# Side-chain swaps in a minibinder against a carboxymuconolactone decarboxylase-like protein

The target was a bacterial protein containing a carboxymuconolactone decarboxylase-like domain.

Target sequence: MPRIELITEKSQIPEERHAEYDEIVGVLGRVGGPFGILMYSPGLAEMVCKTGAHVRLKSELTMVERELAVLSVCREKDAAYEWSSHVDVARKAGMREEAIDAMRSRGDVAKLEPDERDVITYTRQLLRNNRVEQDVFDALVQRHDVRWLVELTATIGQYQYIAAINNAFGMEARPDGEQLPVP

The site was mostly helical. It included the target's stretch from D22 to R30, a central region running from A53 to R66, and patches around A93, E113 and R143. All structures and outcomes described here were computed by a model, and none was tested in the laboratory.

Starting design, a 73-residue minibinder: DEALRRKFKAYNLEVIQIKKGQIERLTAEYNDVVNSEANDKERARRLKKKIKAEKIDIGIVKEFIKRGGSDAP

A model of the two together, with the target as the first chain:
């Protein structure tokens, strides 16, 4: 169970903060998941929502490309809630099971398709080493462009942020979602 | 409320327009590649795959609008 009561209903917050609640509902359809925690700071919650929605939905990234970064972050950060929410999204967007398996297991990516391999490698290097090797950087920027890579990198950062919120406050995996093995 | 539902729909319709614009750009790039003397087959294959992915994404967003945001994030 989460360490705090989640704020998911408008009635749980003062009337003068309902505008921020409504902004989030207008973008996402509801206040849920990490936003039930972030809503303790409504102005922050709105800004996080809008930044996340931009990189997820209005960027040059396809949903498959986005979900490669998201699921890779989830595995690296043991983010069980976001994993349970995003695996089915990834499948619907057309992600191959081999890529999902490689992320779940922290497995080898050498035999995956070029973008699967390179996005996962980029994410792992950034998270584990705080730096990305030039050859991986060049492969992605040459295959795509600078804006795409900025948006990919921002997605990685956004989901590290979300993982910190969910993990620190004990957000549990969705019972109806795919479970991520966590030590 | 009705105003929030309109805002949600408008937001996601804009997402669809962005993805349609991306498909146009990728298609033009694909045609340039396949009509070039170099005819980079790997780049052409990658572009075709990305166009397909964007079309799938539009379908997902259309279903998201139809369900009114549903329970999935």
């Amino acid at each position: 169970m989460p360490r705090i009561e989640l704020i998911t209903e408008k009635s749980q917050i003062p009337e003068e903060r309902h505008a921020e609640y409504d902004e989030i509902v207008g973008v996402l359809g509801r206040v849920g998941g990490p936003f039930g925690i972030l809503m303790y700071s409504p102005g922050l919650a709105e800004m996080v929502c809008k930044t996340g929605a931009h990189v997820r939905l209005k960027s040059e990234l396809t949903m498959v490309e986005r979900e490669l970064a998201v699921l890779s972050v989830c595995r690296e950060k043991d983010a069980a809630y976001e994993w349970s929410s995003h695996v089915d999204v990834a499948r619907k967007a057309g992600m191959r099971e081999e890529a999902i398996d490689a992320m779940r297991s922290r497995g080898d990516v050498a035999k995956l398709e070029p973008d699967e391999r390179d996005v996962i490698t980029y994410t792992r290097q950034l998270l584990r080493n705080n730096r990305v090797e030039q050859d991986v950087f060049d492969a992605l920027v040459q295959r795509h462009d600078v804006r795409w890579l900025v948006e990919l990198t921002a997605t990685i950062g956004q989901y590290q942020y979300i993982a910190a919120i969910n993990n620190a406050f004990g957000m549990e995996a969705r019972p109806d979602g795919e479970q991520l093995p966590v030590p | 409320d009705e105003a929030l539902r309109r805002k949600f729909k408008a937001y996601n319709l804009e997402v669809i327009q962005i993805k349609k614009g991306q498909i146009e750009r990728l298609t033009a790039e694909y045609n340039d590649v396949v009509n070039s003397e170099a005819n980079d087959k790997e780049r052409a294959r990658r572009l075709k795959k990305k166009i397909k992915a964007e079309k799938i994404d539009i379908g997902i967003v259309k279903e998201f609008i139809k369900r009114g945001g549903s329970d999935a994030p």

The binder's first helix laid F8, Y11 and V15 along a surface spanning target G26 and K58. Its second helix set D57 and I60 against target M63 and reached target R143 with R46.

## Trial 1: K19M/R46D

The swaps K19M/R46D gave a predicted gain over the start and became the running best. Binder R46 had hydrogen-bonded to the backbone of target R143, but this brought two positive charges together. D46 formed a salt bridge instead, while binder R43 took up a bond to that backbone. Position 19, in the first helix, only grazed the target before and after. Relief of repulsion was a plausible cause, although the trial did not separate the swaps.

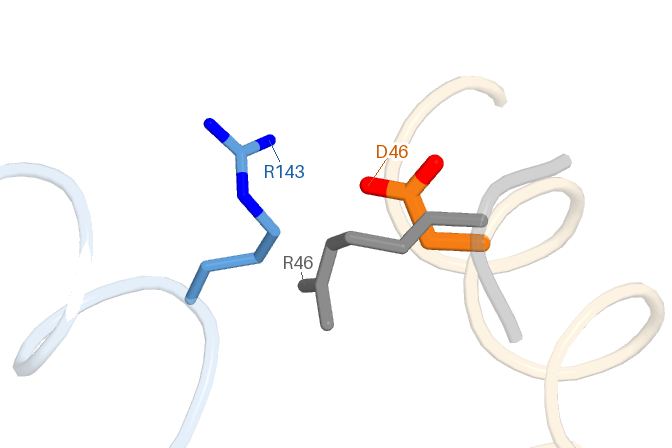
Binder swap R46D beside target R143, with the old side chain gray, the new one orange and the target blue. In every panel, a dashed line is a polar contact in that particular model; the discussion ignores those that don't recur across predictions.

## Trial 2: V15F/M19F

With V15F/M19F came a large predicted loss, and neither swap was kept. In the first helix, F15 lay against target L57 and K58 as valine had, and F19 made firmer contact with target M63. Binder Y11, however, lost its contact with target K58. Two rings a helical turn apart may have crowded this face.

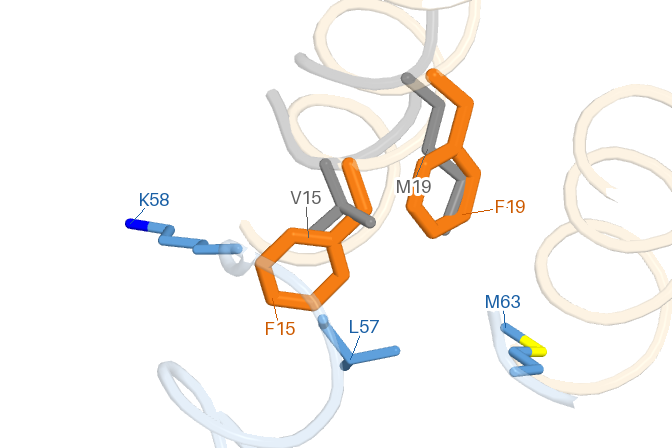
Binder swaps V15F/M19F with target L57, K58 and M63.

## Trial 3: N12M/M19Y

N12M/M19Y produced a predicted loss, leaving the running best unchanged. Binder position 12 remained on the fringe near target V27. Y19 engaged target L57 and M63 more closely than methionine had and hydrogen-bonded to the L57 backbone. These apparently useful contacts did not explain the result.

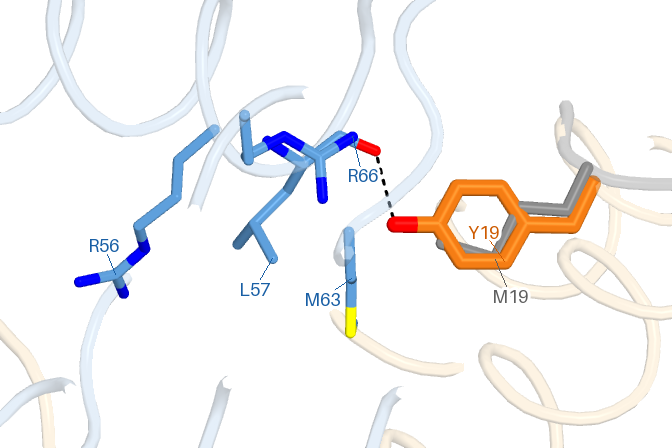
Binder swap M19Y among target R56, L57, M63 and R66.

## Trial 4: E14Q/D57S

The pair E14Q/D57S brought a large predicted loss and was dropped. In the first helix, Q14 gave up the salt bridge from E14 to target K58. In the second, S57 still touched target M63 but lacked the hydrogen bond that D57 had made to its backbone. A carboxylate is a good partner for both lysine and a backbone amide, so either removal could have mattered.

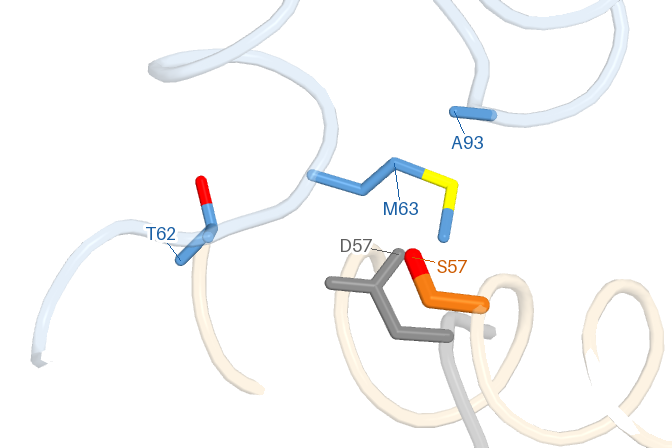
Binder swap D57S near target T62, M63 and A93.

## Trial 5: D46F

On its own, D46F left the prediction about level, so the running best retained D46. Phenylalanine exchanged the salt bridge with target R143 for packing against R143 and H144. Binder R45 also paired with target E113, and binder K50 hydrogen-bonded to H144. A ring can lie along the flat groups of arginine and histidine, and the new contacts may have offset the missing charge pair.

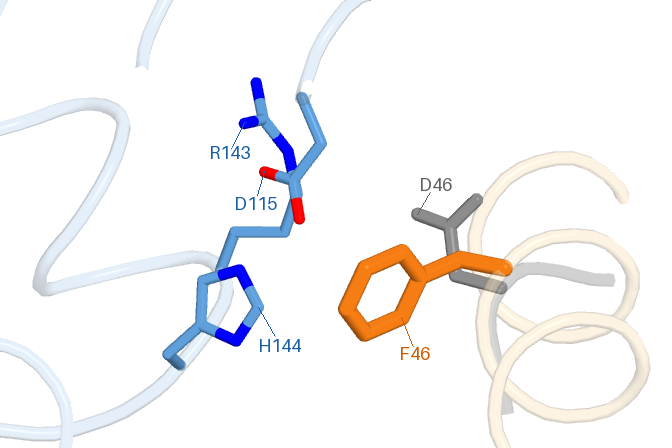
Binder swap D46F with target D115, R143 and H144.

## Trial 6: L4Y/I18W

A predicted loss followed L4Y/I18W, and both first-helix swaps were discarded. Binder L4 had rested on target D22 and V25, whereas Y4 only skimmed V25 and G26. W18 kept the contact of I18 with target K58 and added L57 and a hydrogen bond to the S59 backbone. At the binder's tail, P73 lost a backbone hydrogen bond to target R56. Looser packing at position 4 or excess bulk at 18 could have been responsible.

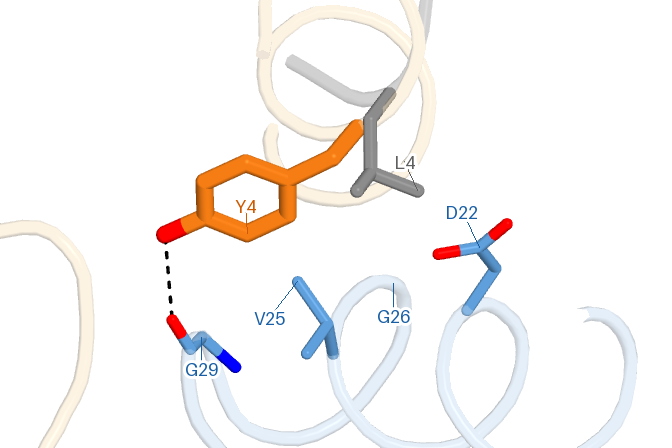
Binder swap L4Y beside target D22, V25, G26 and G29.

## Trial 7: Y11W/I56Y

Y11W/I56Y led to a large predicted loss and was set aside. Binder W11 retained target V27 and K58 and added A53, while Y56 stayed on target A93 and bonded to the K92 backbone. Elsewhere, binder I60 lost contact with K92, and binder P73 lost its bond to target R56. The larger rings may have made their local contacts at the expense of the overall fit.

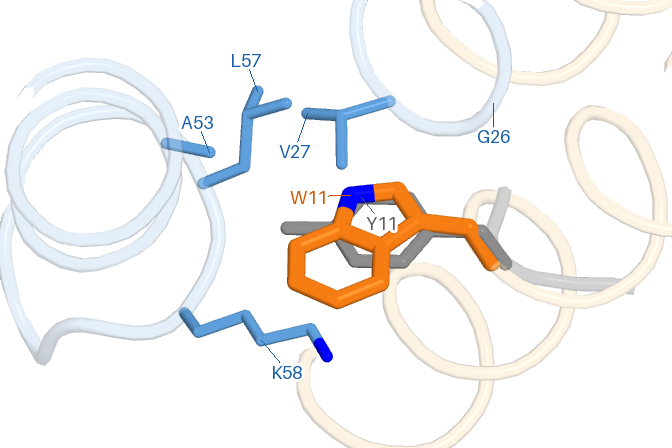
Binder swap Y11W among target G26, V27, A53, L57 and K58.

## Trial 8: R43W/I56M

For R43W/I56M the outcome was a predicted loss, and the running best stood. In the second helix, W43 leaned on target R143 without arginine's hydrogen bond to that backbone. M56 met target A93 just as I56 had. The cost may have come from the missing bond or from replacing a compact, branched side chain with a flexible one.

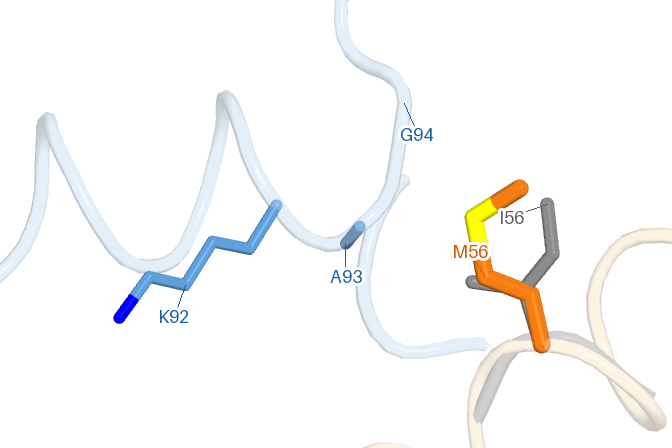
Binder swap I56M next to target K92, A93 and G94.

## Trial 9: F8H/R43E

F8H/R43E made no appreciable predicted difference and was not adopted. Binder F8 had covered target G26, L28 and G29, but the smaller H8 kept only G26. E43 lost the backbone bond to target R143. New contacts, including binder S70 with target L28 and a salt bridge from binder D71 to target R66, may have compensated. The bond from position 43 thus appeared dispensable.

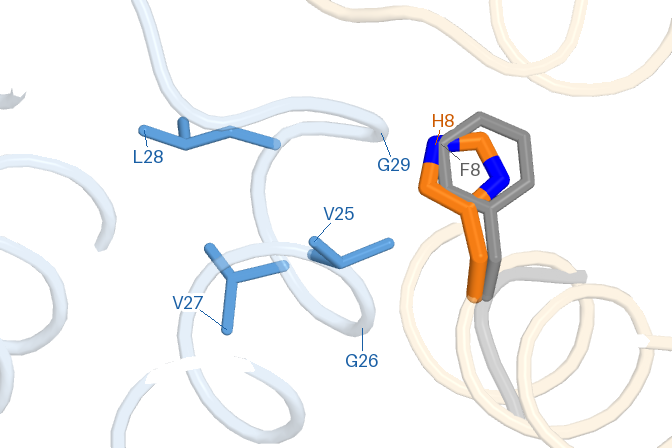
Binder swap F8H along the target stretch from V25 to G29.

## Trial 10: E14L/I60L

The swaps E14L/I60L resulted in a predicted loss and were not carried forward. Binder L60 touched the same target residues as I60, namely M63, K92 and A93, but L14 could not form the salt bridge with target K58. Both trials that removed E14 fared poorly, suggesting that its charge mattered, though each included another swap.

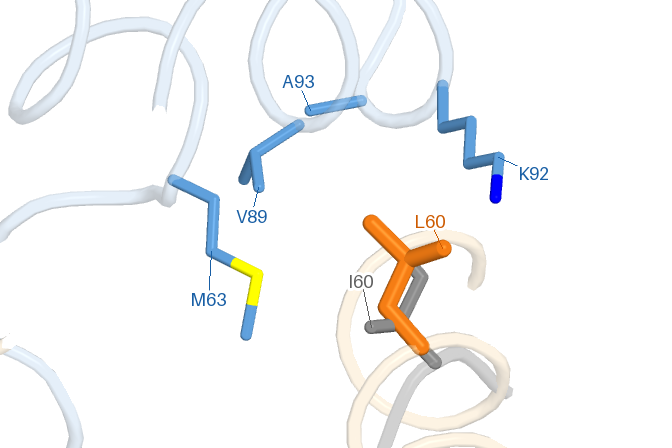
Binder swap I60L with target M63, V89, K92 and A93.

## Trial 11: G69K

The single swap G69K yielded a predicted gain and joined the running best. In the binder's tail loop, glycine had only brushed target L28 and G29, whereas lysine settled against G29. Binder S70 gained contact with L28 and a hydrogen bond to target R56, and binder F64 met target M63, although binder P73 lost its bond to R56. Replacing a flexible glycine may have steadied the tail.

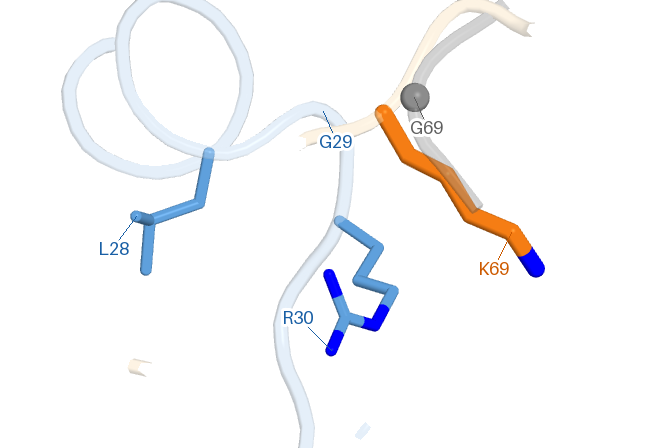
Binder swap G69K beside target L28, G29 and R30.

## Trial 12: N12L

N12L caused a large predicted loss, so asparagine stayed. In the first helix, N12 had made only glancing contact with target L57, and leucine found no lasting partner. Binder F64 also came away from target M63. These small changes hardly explained so large an effect, though a shift in the binder's own packing was possible.

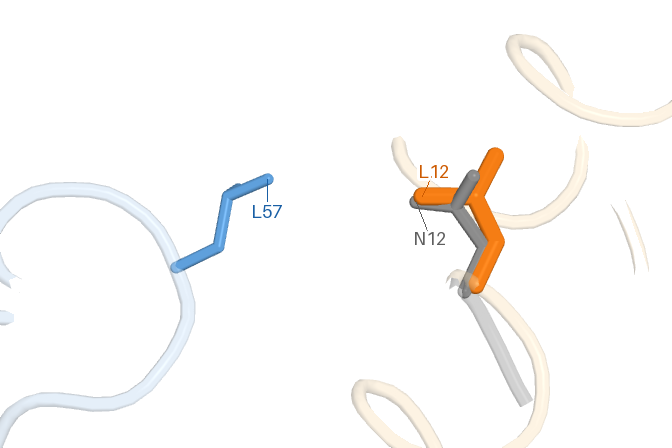
Binder swap N12L near target L57.

## Trial 13: M19K/D46F

Together, M19K/D46F delivered a predicted gain and became the running best. The restored K19 lay lightly along target L57, L61, T62 and M63. F46 again replaced the salt bridge with packing against target R143 and H144, while binder R45 and K49 formed salt bridges with target E113 and D115, respectively. Removing an acid near that acidic patch may have helped. D46F alone had been neutral in trial 5, however, so the gain could have depended on K19 or on the presence of K69.

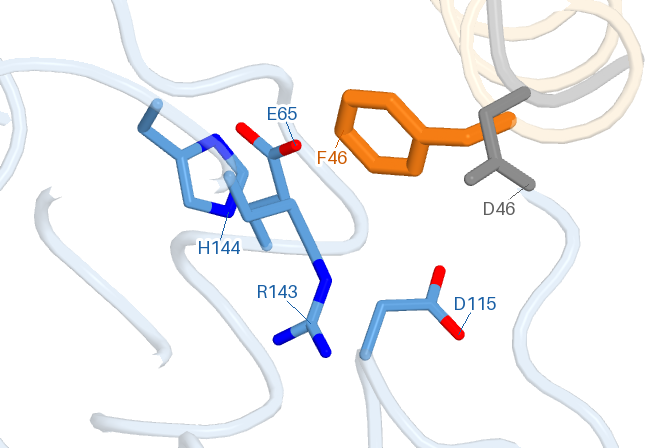
Binder swap D46F among target E65, D115, R143 and H144.

## Trial 14: L4Y/P73W

The prediction held steady with L4Y/P73W, and the running best was retained. Binder Y4 kept target D22 and traded V25 for G26. At the tail's end, W73 preserved proline's contacts with target P34 and F35 and reached further, to residues including L28, C49 and I162. Binder S70 lost its bond to target R56, and binder A72 left target H86. Any benefit from the extra nonpolar contact may have been cancelled by these losses or by L4Y.

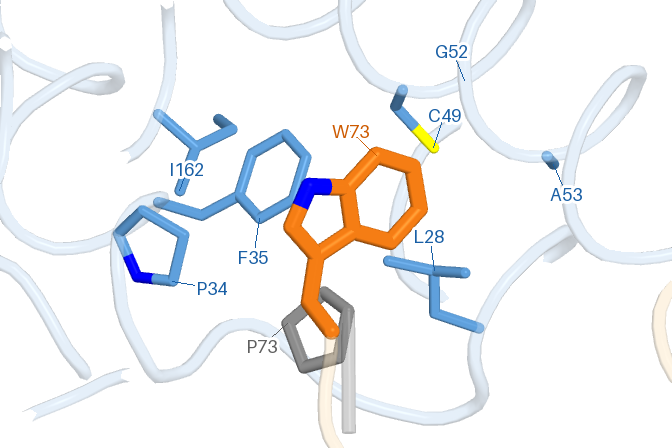
Binder swap P73W with target L28, P34, F35, C49, G52, A53 and I162.

## Trial 15: Y11I/D57L

Y11I/D57L incurred a large predicted loss and was rejected. Binder Y11 had spanned target V27, A53 and K58, but isoleucine reached only V27. Leucine at 57, having no polar side-chain atoms, lost the hydrogen bond to the target M63 backbone. New bonds from binder K19 and Q22 to the target S59 backbone evidently did not compensate. As in trial 4, removing D57 accompanied a large loss without being isolated as its cause.

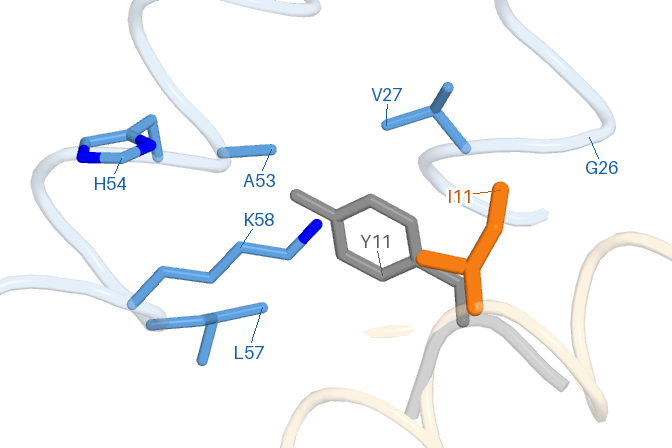
Binder swap Y11I among target G26, V27, A53, H54, L57 and K58.

## Trial 16: Q22M/P73D

Neither a gain nor a loss was predicted for Q22M/P73D, which was not kept. Binder position 22, in the first helix, rested on target E60 with either side chain. D73 still met target P34 and F35, and its backbone kept the hydrogen bond to Y159 while losing that to H86. The terminal position seemed to tolerate very different side chains.

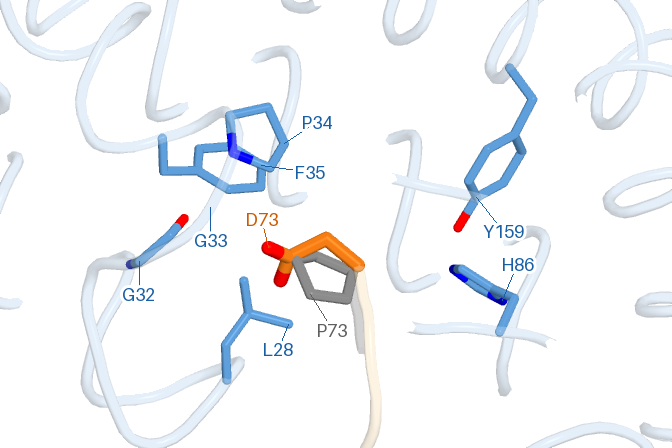
Binder swap P73D with nearby target residues including P34, F35, H86 and Y159.

## Trial 17: K69Q

K69Q left the prediction essentially unchanged, and lysine remained. Glutamine kept the contact with target G29 and hydrogen-bonded to target R30, where lysine had placed a second positive charge. Their similar outcomes suggested that the gain in trial 11 owed more to replacing glycine than to adding charge.

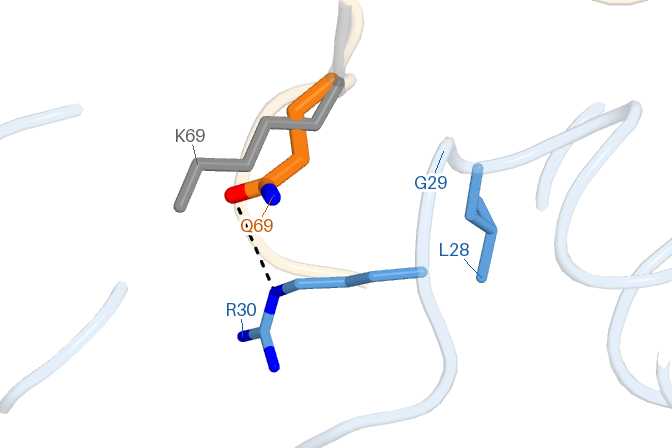
Binder swap K69Q beside target L28, G29 and R30.

## The overall best design

The best variant came from trial 13 and represented a large predicted gain over the start, with a confidently modelled interface. Because position 19 had returned to lysine, its net changes were R46F/G69K.

Final sequence: DEALRRKFKAYNLEVIQIKKGQIERLTAEYNDVVNSEANDKERARFLKKKIKAEKIDIGIVKEFIKRGKSDAP

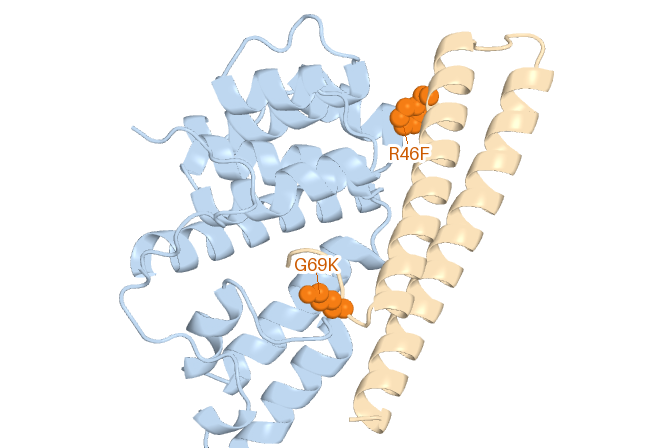
The whole final complex, with the target pale blue, the binder pale orange and the side chains that differ from the start as orange spheres.

## What this target wants from a binder

On the binder's first helix, the predictions favored tyrosine at 11 across target V27, A53 and K58, an acid at 14 to pair with K58, and modest aliphatic side chains at 4, 15 and 18. On the second, they favored aspartate at 57 for the target M63 backbone, with isoleucines at 56 and 60 against target A93. These preferences were inferred from paired swaps.

Facing target R143, designs with phenylalanine or aspartate at binder position 46 outranked the arginine-bearing start, and the best one paired binder R45 and K49 with the target's E113 and D115 patch. In the tail, the predictions favored lysine or glutamine over glycine at 69, while position 73 was permissive.

The predictions argued against leucine at binder position 12, against removing the acids at 14 and 57, and against loading positions 15, 18, 19 and 56 with aromatic rings. Those rings often added contacts, yet the designs that kept the existing side chains were predicted to fare better.